# Nanobody recognition of a TRASH domain-containing protein

The target is a TRASH domain-containing protein from a Heimdallarchaeota archaeon: MVSELKLDSMFRIQTLLLLKKDEAMSGYDIAKELERTTGKKPSSGKLYPFLHELREKKYIEEISDDSHGARSKSSYLLTDDGFELVRELITRMSNLLEARLEQLLESCHHCGVQLYDSKVTKQFDGKELLFCCEHCMSAFIEMKNKN

The starting binder is a 126-residue nanobody: QVQLVESGGGLVQPGGSLRLSCAASGSTFSSYYMGWYRQAPGKQRELVAHILSSGRADYADSVKGRFTISRDNAKNTVYLQMNSLKPEDTAVYYCNERALGLFGPFAGGFVVINSWGQGTQVTVSS

Predicted starting complex, target first:
């Protein structure tokens, strides 16, 4: 027996990545966060069918709040299965991005961490060496002076 | 497509041991999750143990210390070593594989594939 979940749009991927195991989000919270991060609010006709699919496939669970009137508010949490899927999705996307970034980004000469914005530079033997912080640069200089 | 073939079930006396195997064939995706579930007559299917691609394993409380899950990535096979078996371990044991693959040749994205085996019977009785 085989079932499939297609993550064939950024909307589906981004929605799944917002969901958490320890903090419930309503459909409204999800739509608002998608708007904040992407600049575009998804329609209810797009969002709620996908949440229904995730719930039916047991990647999320629905929590209802019945405390106020006839309009209960539903919120959603990742199940254990959903959490493991999100973890693998993040890992796969991070690996793809990291492979690309190794071609584009510079790394600290001492510890190897990739340098995004902040960097410290030092000239050695006519070459400019890059470091993530003053501590890594100082440690590198001390190691070279022992030689 | 993906086919999961369980083996190693059978009849065993209390205190005995069995080793279940589950071989996945036909898959072009790397699995991020392989697990064993069981279903006793009249009960819902329950998780027994799972193992992630990292090698991390987790167990149901009722089997901790008695069962060990492991995987052989070269053979694409998961194992469940069951020791100190009890009558309450009697059930059909199902293998589950979950994989994340790239979505087909026509569009970018991912597909999640969730596959189940046919099950193998384990009976613990004197």
């Amino acid at each position: 027996m085989v079932s499939e979940l297609k993550l064939d749009s950024m909307f589906r991927i981004q929605t799944l990545l917002l969901l958490k195991k320890d903090e419930a989000m309503s459909g409204y919270d999800i739509a608002k966060e998608l708007e904040r991060t992407t600049g575009k609010k998804p329609s209810s006709g797009k969002l709620y069918p996908f949440l229904h699919e995730l719930r039916e496939k047991k990647y999320i669970e629905e929590i209802s709040d019945d405390s106020h009137g006839a309009r209960s508010k539903s919120s959603y949490l990742l199940t254990d299965d959903g959490f493991e899927l999100v973890r693998e999705l993040i890992t796969r996307m991070s690996n793809l991005l990291e492979a690309r970034l190794e071609q584009l980004l510079e790394s600290c000469h001492h510890c190897g961490v990739q340098l995004y914005d902040s960097k410290v530079t030092k000239q050695f033997d006519g070459k400019e060496l890059l470091f993530c912080c003053e501590h890594c640069m100082s440690a590198f200089i001390e190691m070279k002076n022992k030689n | 497509q993906v086919q999961l073939v369980e083996s190693g079930g059978g009849l065993v006396q209390p205190g005995g041991s069995l080793r279940l195997s589950c071989a996945a064939s036909g898959s072009t995706f790397s699995s991020y999750y392989m697990g064993w579930y069981r279903q006793a007559p009249g009960k819902q299917r329950e998780l027994v143990a799972h193992i992630l691609s990292s090698g991390r394993a987790d167990y149901a409380d009722s089997v901790k210390g008695r069962f060990t899950i492991s995987r052989d990535n070269a053979k694409n096979t998961v194992y469940l070593q069951m020791n100190s078996l009890k009558p309450e371990d009697t059930a059909v044991y199902y293998c589950n594989e979950r994989a994340l693959g790239l979505f087909g040749p026509f569009a970018g994205g991912f597909v999640v594939i969730n596959s189940w085996g046919q099950g193998t019977q384990v009976t613990v009785s004197s």

All structures and outcomes here are model predictions, not experimental results. Numbering is sequential along each chain and follows no antibody scheme.

The site combines the target's N-terminal strand with a helical surface carrying acidic Asp81, Glu84 and Glu88 beside hydrophobic Leu85, Leu89 and Met93. The binder's CDR3 loop pairs with the strand through backbone hydrogen bonds, while CDR1 and CDR2 face the helix. Each design is made from, and compared with, the best so far, called the parent.

## Leu52Ile + Leu100Tyr + Gly108Asn

With these mutations, the binder is predicted to rank far below the parent. In the parent, Leu52 rests on target Glu84, Leu100 lies against target Glu88, Leu89 and Arg92, and Gly108 grazes target Asp8. The variant has no reliable pose, so crowding by the larger tyrosine or asparagine is only a possibility.

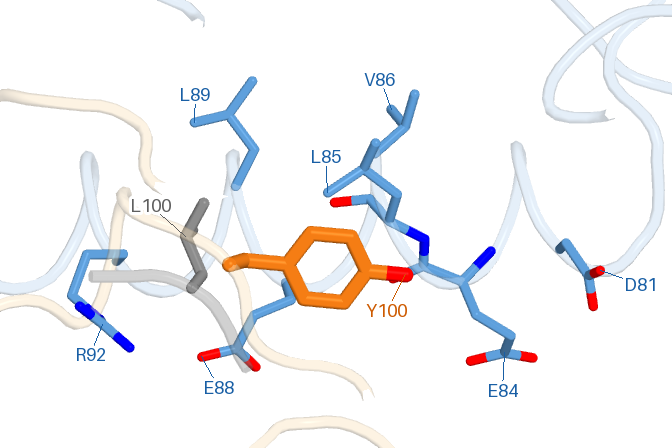
Leu100Tyr on the parent's pose, with the old side chain gray, the new one orange, and target residues including Glu88, Leu89 and Arg92 blue. Here and below, any dashes link polar atoms that lie close in one sampled model; only those that persist from model to model count as bonds in the text.

## Phe103Tyr + Phe110Met + Asn114Ser

Against the parent, this variant roughly ties on predicted affinity and is not kept. Met110 retains the backbone bond to target Leu7 and packing on Ile13 and Leu89, but lacks phenylalanine's packing on Leu7, Arg92 and Met93. Tyr103 adds contact with target Asp8, perhaps compensating. Ser114 preserves the bond to target Ser3, which uses only backbone atoms.

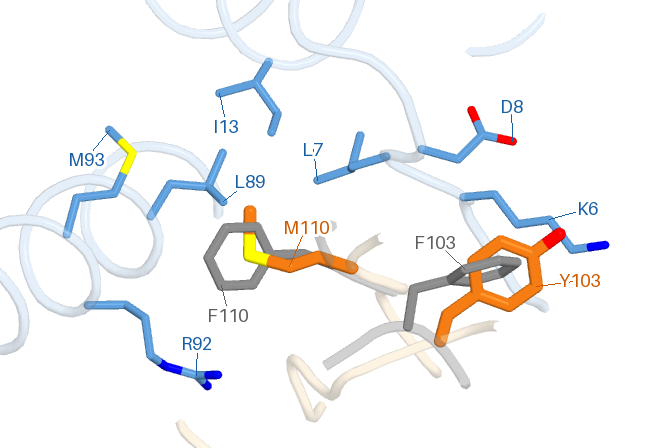
Phe110Met and Phe103Tyr with target Lys6, Leu7, Asp8, Ile13 and Leu89.

## Tyr32Trp + Gly109Phe + Ser115Ala

In the model, these mutations greatly weaken binding. The parent's Tyr32 lies across target Glu84, Leu85 and Glu88, while its Gly109 and Ser115 only brush the target strand. No dependable complex emerges. Tryptophan may be too bulky for the helix face, or phenylalanine may prevent a loop shape that glycine allows.

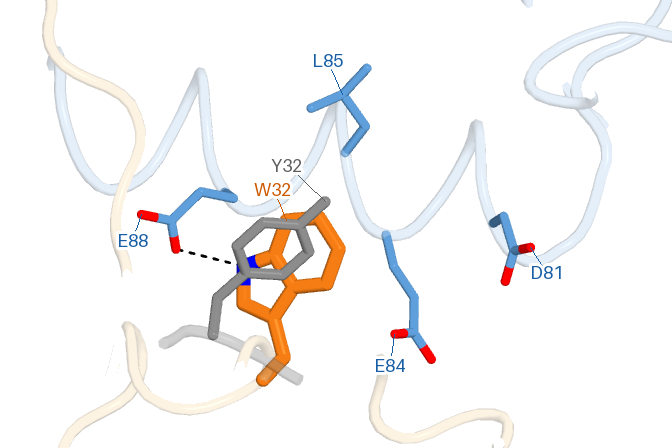
Tyr32Trp with target Asp81, Glu84, Leu85 and Glu88.

## Arg56Trp + Phe110Ala + Asn114Gln

This combination severely undermines the predicted interaction, leaving the binder's placement uncertain. Alanine removes the ring that reaches target Leu7, Ile13, Leu89 and Met93, a plausible cause. Any relief from removing the binder's Arg56 charge near target Arg87 is evidently insufficient, and the effect of Gln114 cannot be separated.

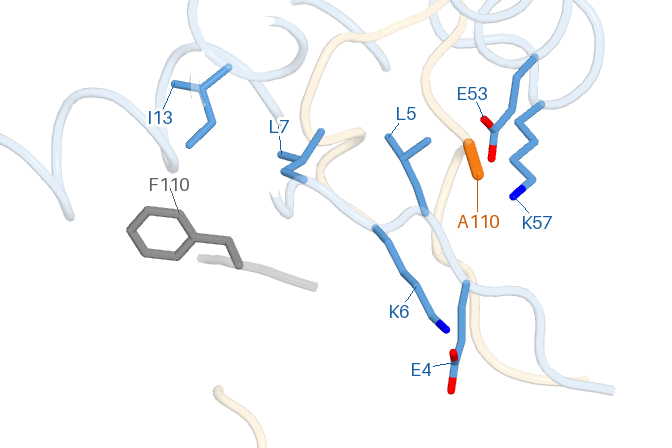
Phe110Ala on the parent's pose, with target Leu5, Lys6, Leu7 and Ile13.

## Tyr32Phe + Leu52Phe + Phe110Pro

Versus the parent, this design is predicted to bind far worse, and it has no trustworthy pose. Proline lacks both an aromatic ring and a backbone NH, so it could disrupt hydrophobic packing and pairing with target Leu7. The binder also loses a hydroxyl at 32 and gains a ring at 52, both beside target Glu84 in the parent.

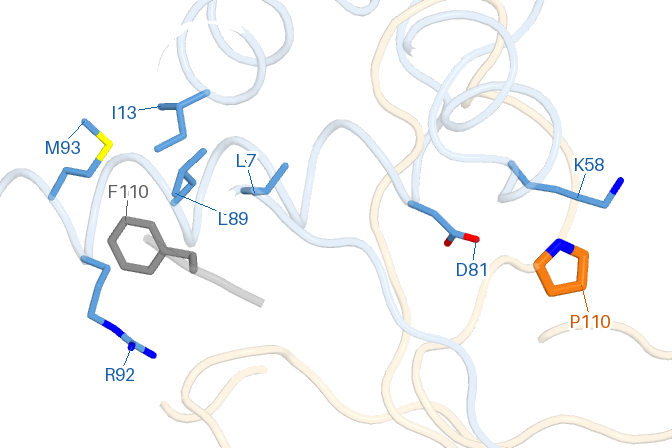
Phe110Pro on the parent's pose, with target Leu7, Ile13, Leu89 and Met93.

## Leu52Arg + Val112Phe + Asn114Leu

Relative to the parent, these mutations are predicted to strongly disfavor complex formation. The parent's Val112 pairs with target Leu5 and fits against Leu5 and Leu85. Compact, branched valine suits a strand, and phenylalanine may overfill this space. Without a credible pose, the roles of the binder's Arg52 and Leu114 remain unknown.

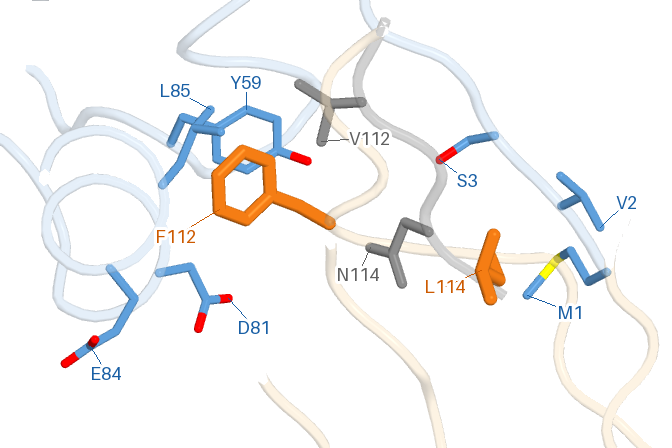
Val112Phe and Asn114Leu on the parent's pose, with target Val2, Ser3, Tyr59 and Leu85.

## Tyr32Trp + Ser53Thr + Gly108Val

With these mutations, the predicted ranking falls far below the parent's, and no clear binding mode remains. The parent's Ser53 and Gly108 only skim target Glu88 and Asp8, respectively, so they have little contact to lose. Extra bulk at binder position 32 or reduced loop freedom at 108 may be responsible.

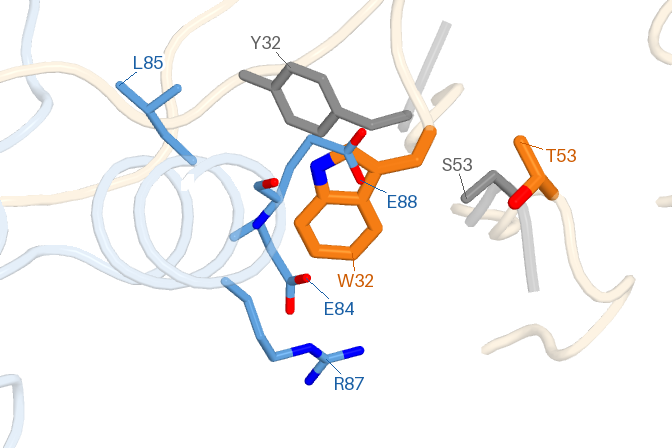
Tyr32Trp and Ser53Thr on the parent's pose, with target Glu84, Leu85, Arg87 and Glu88.

## Tyr33Arg + Leu52Tyr + Asn114Glu

Against the parent, this variant wins on predicted affinity and becomes the new parent. Where Tyr33 has no stable contact, Arg33 forms a salt bridge with target Asp81. Tyr52 extends leucine's packing on target Glu84 to Asp81. Both seem suited to an acidic surface, though neither is tested alone.

Glu114 shifts its backbone bond from target Ser3 to Val2 and sits near the like charge of Glu4. The binder's Trp116 also loses its backbone bond to target Met1, so the gain comes despite apparent costs.

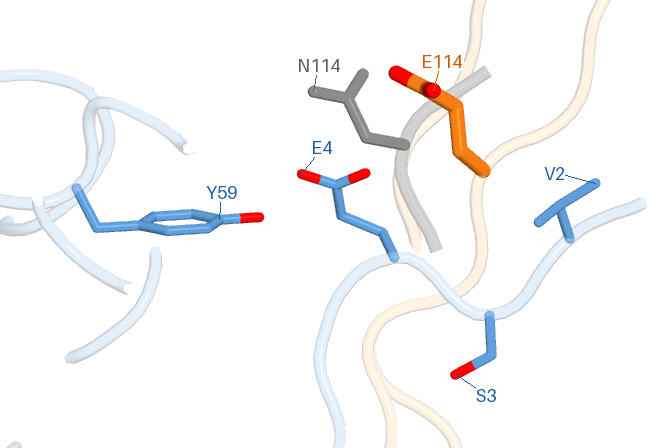
Asn114Glu with target Val2, Ser3, Glu4 and Tyr59.

## Ser30Asp + Tyr32Arg + Asp58Asn

These mutations leave predicted binding about as it is, and the parent stays. Arg32 gives up tyrosine's packing on target Glu84, Leu85 and Glu88, and Asp30 makes no lasting contact. Asn58 replaces a like-charge approach to target Asp80 with packing, which may offset the loss. An aromatic residue at binder position 32 thus appears dispensable here.

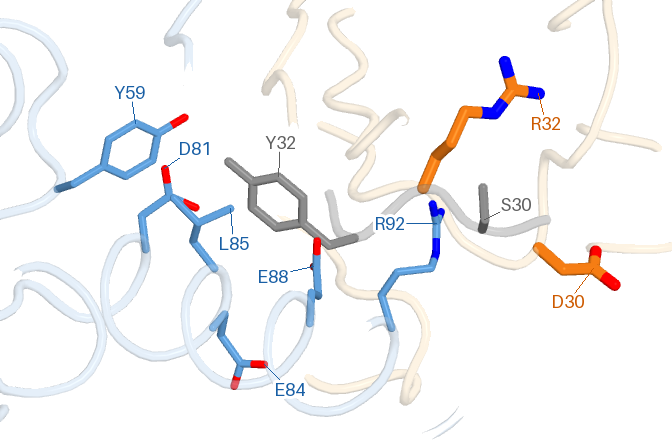
Tyr32Arg and Ser30Asp with target Glu84, Leu85, Glu88 and Arg92.

## Arg56Ser + Pro105Gly + Ile113Thr

Through these mutations, the modelled interaction is reinforced, and all are carried forward. The contacts do not explain why. Ser56 loses the salt bridges that the parent's Arg56 makes with target Asp80 and Glu84, Thr113 touches target Met1 as isoleucine does, and binder position 105 has no persistent contact in either design. Glycine might let CDR3 settle more easily.

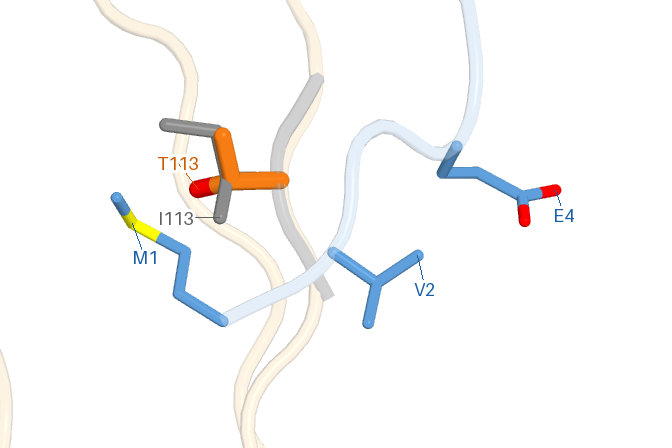
Ile113Thr with target Met1, Val2 and Glu4.

## Tyr52Asn + Ser53Gln + Asp58Arg

Versus the parent, this design is expected to bind worse. Asn52 loses the ring's packing on target Asp81 and Glu84, and Gln53 loses serine's hydrogen bond to target Glu88. New salt bridges join Arg58 to target Asp80 and Arg33 to target Glu84, but charge pairing apparently cannot replace the lost fit.

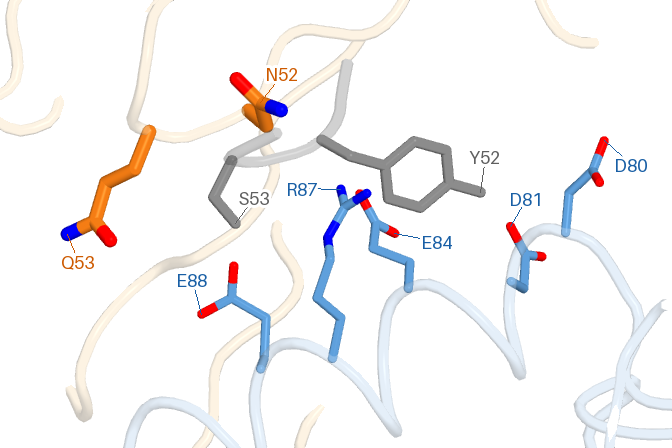
Tyr52Asn and Ser53Gln with target Asp81, Glu84 and Glu88.

## Ala57Thr + Asp58Asn + Phe103Leu

Relative to the parent, these mutations are predicted to favor complex formation, and the design becomes the parent. Asn58 removes a negative charge near target Asp80, plausibly easing repulsion. Thr57 has no stable target contact, and Leu103 preserves packing on target Asp8. Elsewhere, the binder's Ser56 gains a hydrogen bond to target Glu84, while its Arg98 loses a salt bridge to target Asp81.

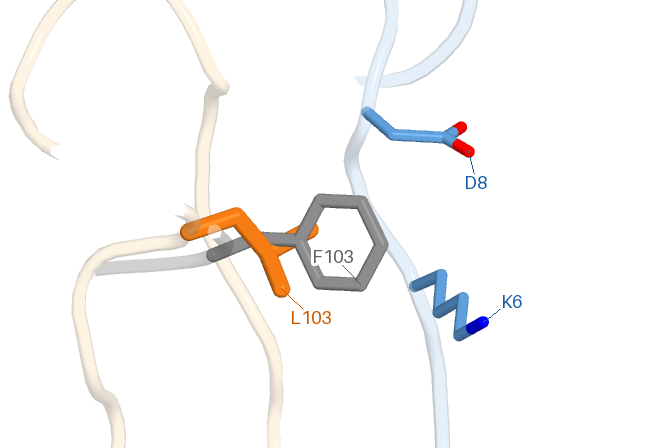
Phe103Leu with target Lys6 and Asp8.

## Arg98Met + Phe110Tyr + Val112Arg

With these mutations, the binder is computed to rank far below the parent and cannot be placed reliably. Methionine cannot reproduce Arg98's salt bridge to target Glu4 and is a poor hydrogen-bond partner for target Tyr59. The other mutations bring a hydroxyl and a charge to largely hydrophobic positions, where shedding water would probably be costly.

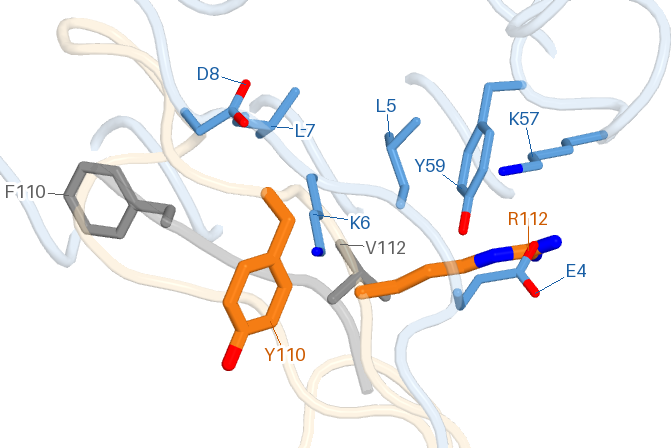
Phe110Tyr and Val112Arg on the parent's pose, with target Glu4, Leu5, Leu7 and Tyr59.

## Tyr52Arg + Phe106Asp + Gly108Ser

Against the parent, this variant loses heavily on predicted affinity. Arg52 gains a salt bridge to target Glu84 but gives up tyrosine's packing and its hydrogen bond to target Asp81. Asp106 loses phenylalanine's hydrophobic contact with target Leu96, while Ser108 still only grazes target Asp8. The lost packing may outweigh the added charge pairing.

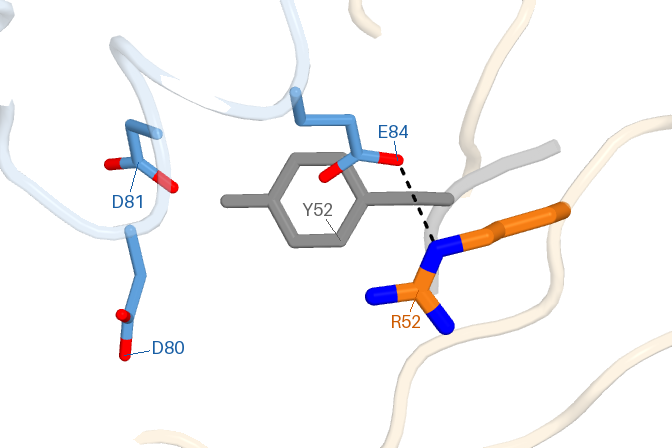
Tyr52Arg with target Asp80, Asp81 and Glu84.

## Gly108Ile + Thr113Pro + Ser115Ala

These mutations sharply weaken predicted binding and leave no well-defined complex. The parent's Thr113 rests on target Met1, between binder residues that pair with the target strand, so proline could distort that pairing. Ile108 may also restrict the loop. The parent's Ser115 has only a glancing contact with target Met1 to lose.

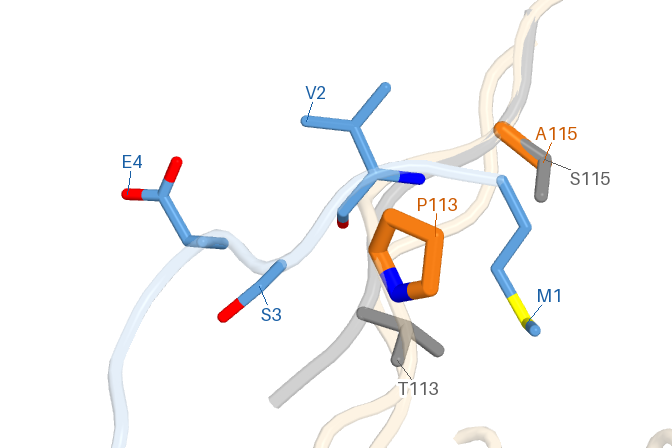
Thr113Pro and Ser115Ala on the parent's pose, with target Met1, Val2, Ser3 and Glu4.

## Arg98Thr + Gly101Met + Val112Met

Under these mutations, the computed interaction is greatly undermined. Thr98 loses arginine's links to target Glu4 and Tyr59, and Met101 finds no steady partner. Met112 still contacts target Leu5 and Leu85 but releases Glu4. The binder's Phe110 also loses packing on target Leu7 and Ile13, suggesting that the disturbance spreads along CDR3.

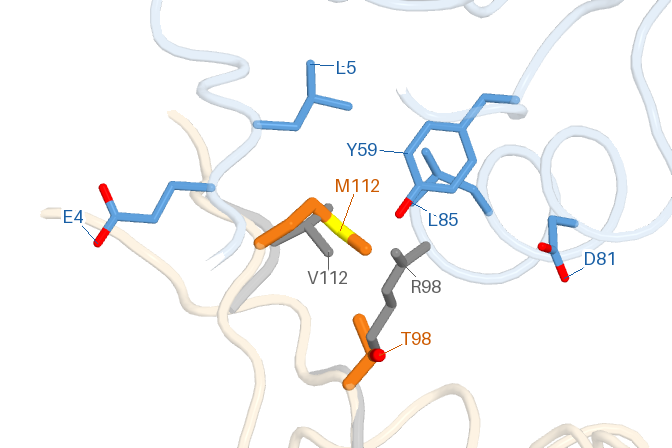
Val112Met and Arg98Thr with target Glu4, Leu5, Tyr59 and Leu85.

## The resulting nanobody

The best design carries Tyr33Arg + Leu52Tyr + Asn114Glu, Arg56Ser + Pro105Gly + Ile113Thr, and Ala57Thr + Asp58Asn + Phe103Leu. It is predicted to bind far better than the starting nanobody, with a confidently modelled interface.

Its sequence is: QVQLVESGGGLVQPGGSLRLSCAASGSTFSSYRMGWYRQAPGKQRELVAHIYSSGSTNYADSVKGRFTISRDNAKNTVYLQMNSLKPEDTAVYYCNERALGLLGGFAGGFVVTESWGQGTQVTVSS

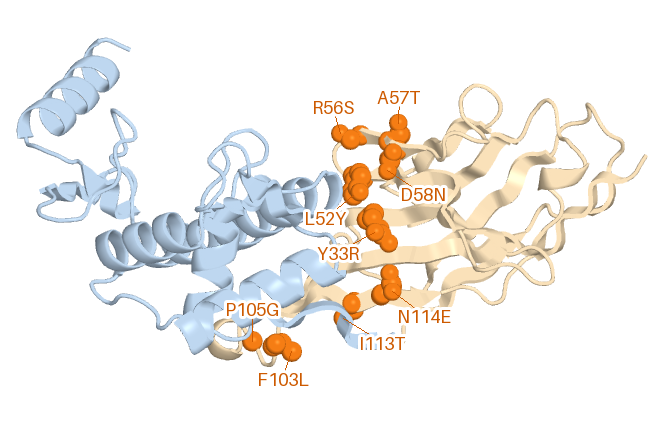
The final complex, with the target pale blue, the binder pale orange and side chains that differ from the start as orange spheres.

## What this target wants from a binder

Because the mutations come in groups, preferences at single positions are inferences. The predictions favor a CDR3 that pairs with the target's N-terminal strand through binder positions 110, 112 and 114. Position 110 suits a large hydrophobic side chain, either phenylalanine or, in one tied design, methionine. Position 112 suits compact valine, while 114 accepts asparagine, serine or glutamate. Nearby, the binder's Arg98 engages target Glu4 and Tyr59, and its Leu100, Leu102 and Phe106 cover the helix around target Leu89 and Leu96.

Facing the acidic part of the helix, the predictions favor binder Arg33 and Tyr52, small hydrogen-bonding serines at 54 and 56, and neutral asparagine at 58. Extra salt bridges do not by themselves ensure a gain.

The predictions argue against proline in the binder's paired strand, alanine or tyrosine at 110, and larger residues at 112. Every design that replaces binder Arg98 or Gly108, or puts tryptophan at 32, also has far weaker predicted binding. Gly108 hardly meets the target, so its value may lie in the loop shape it permits.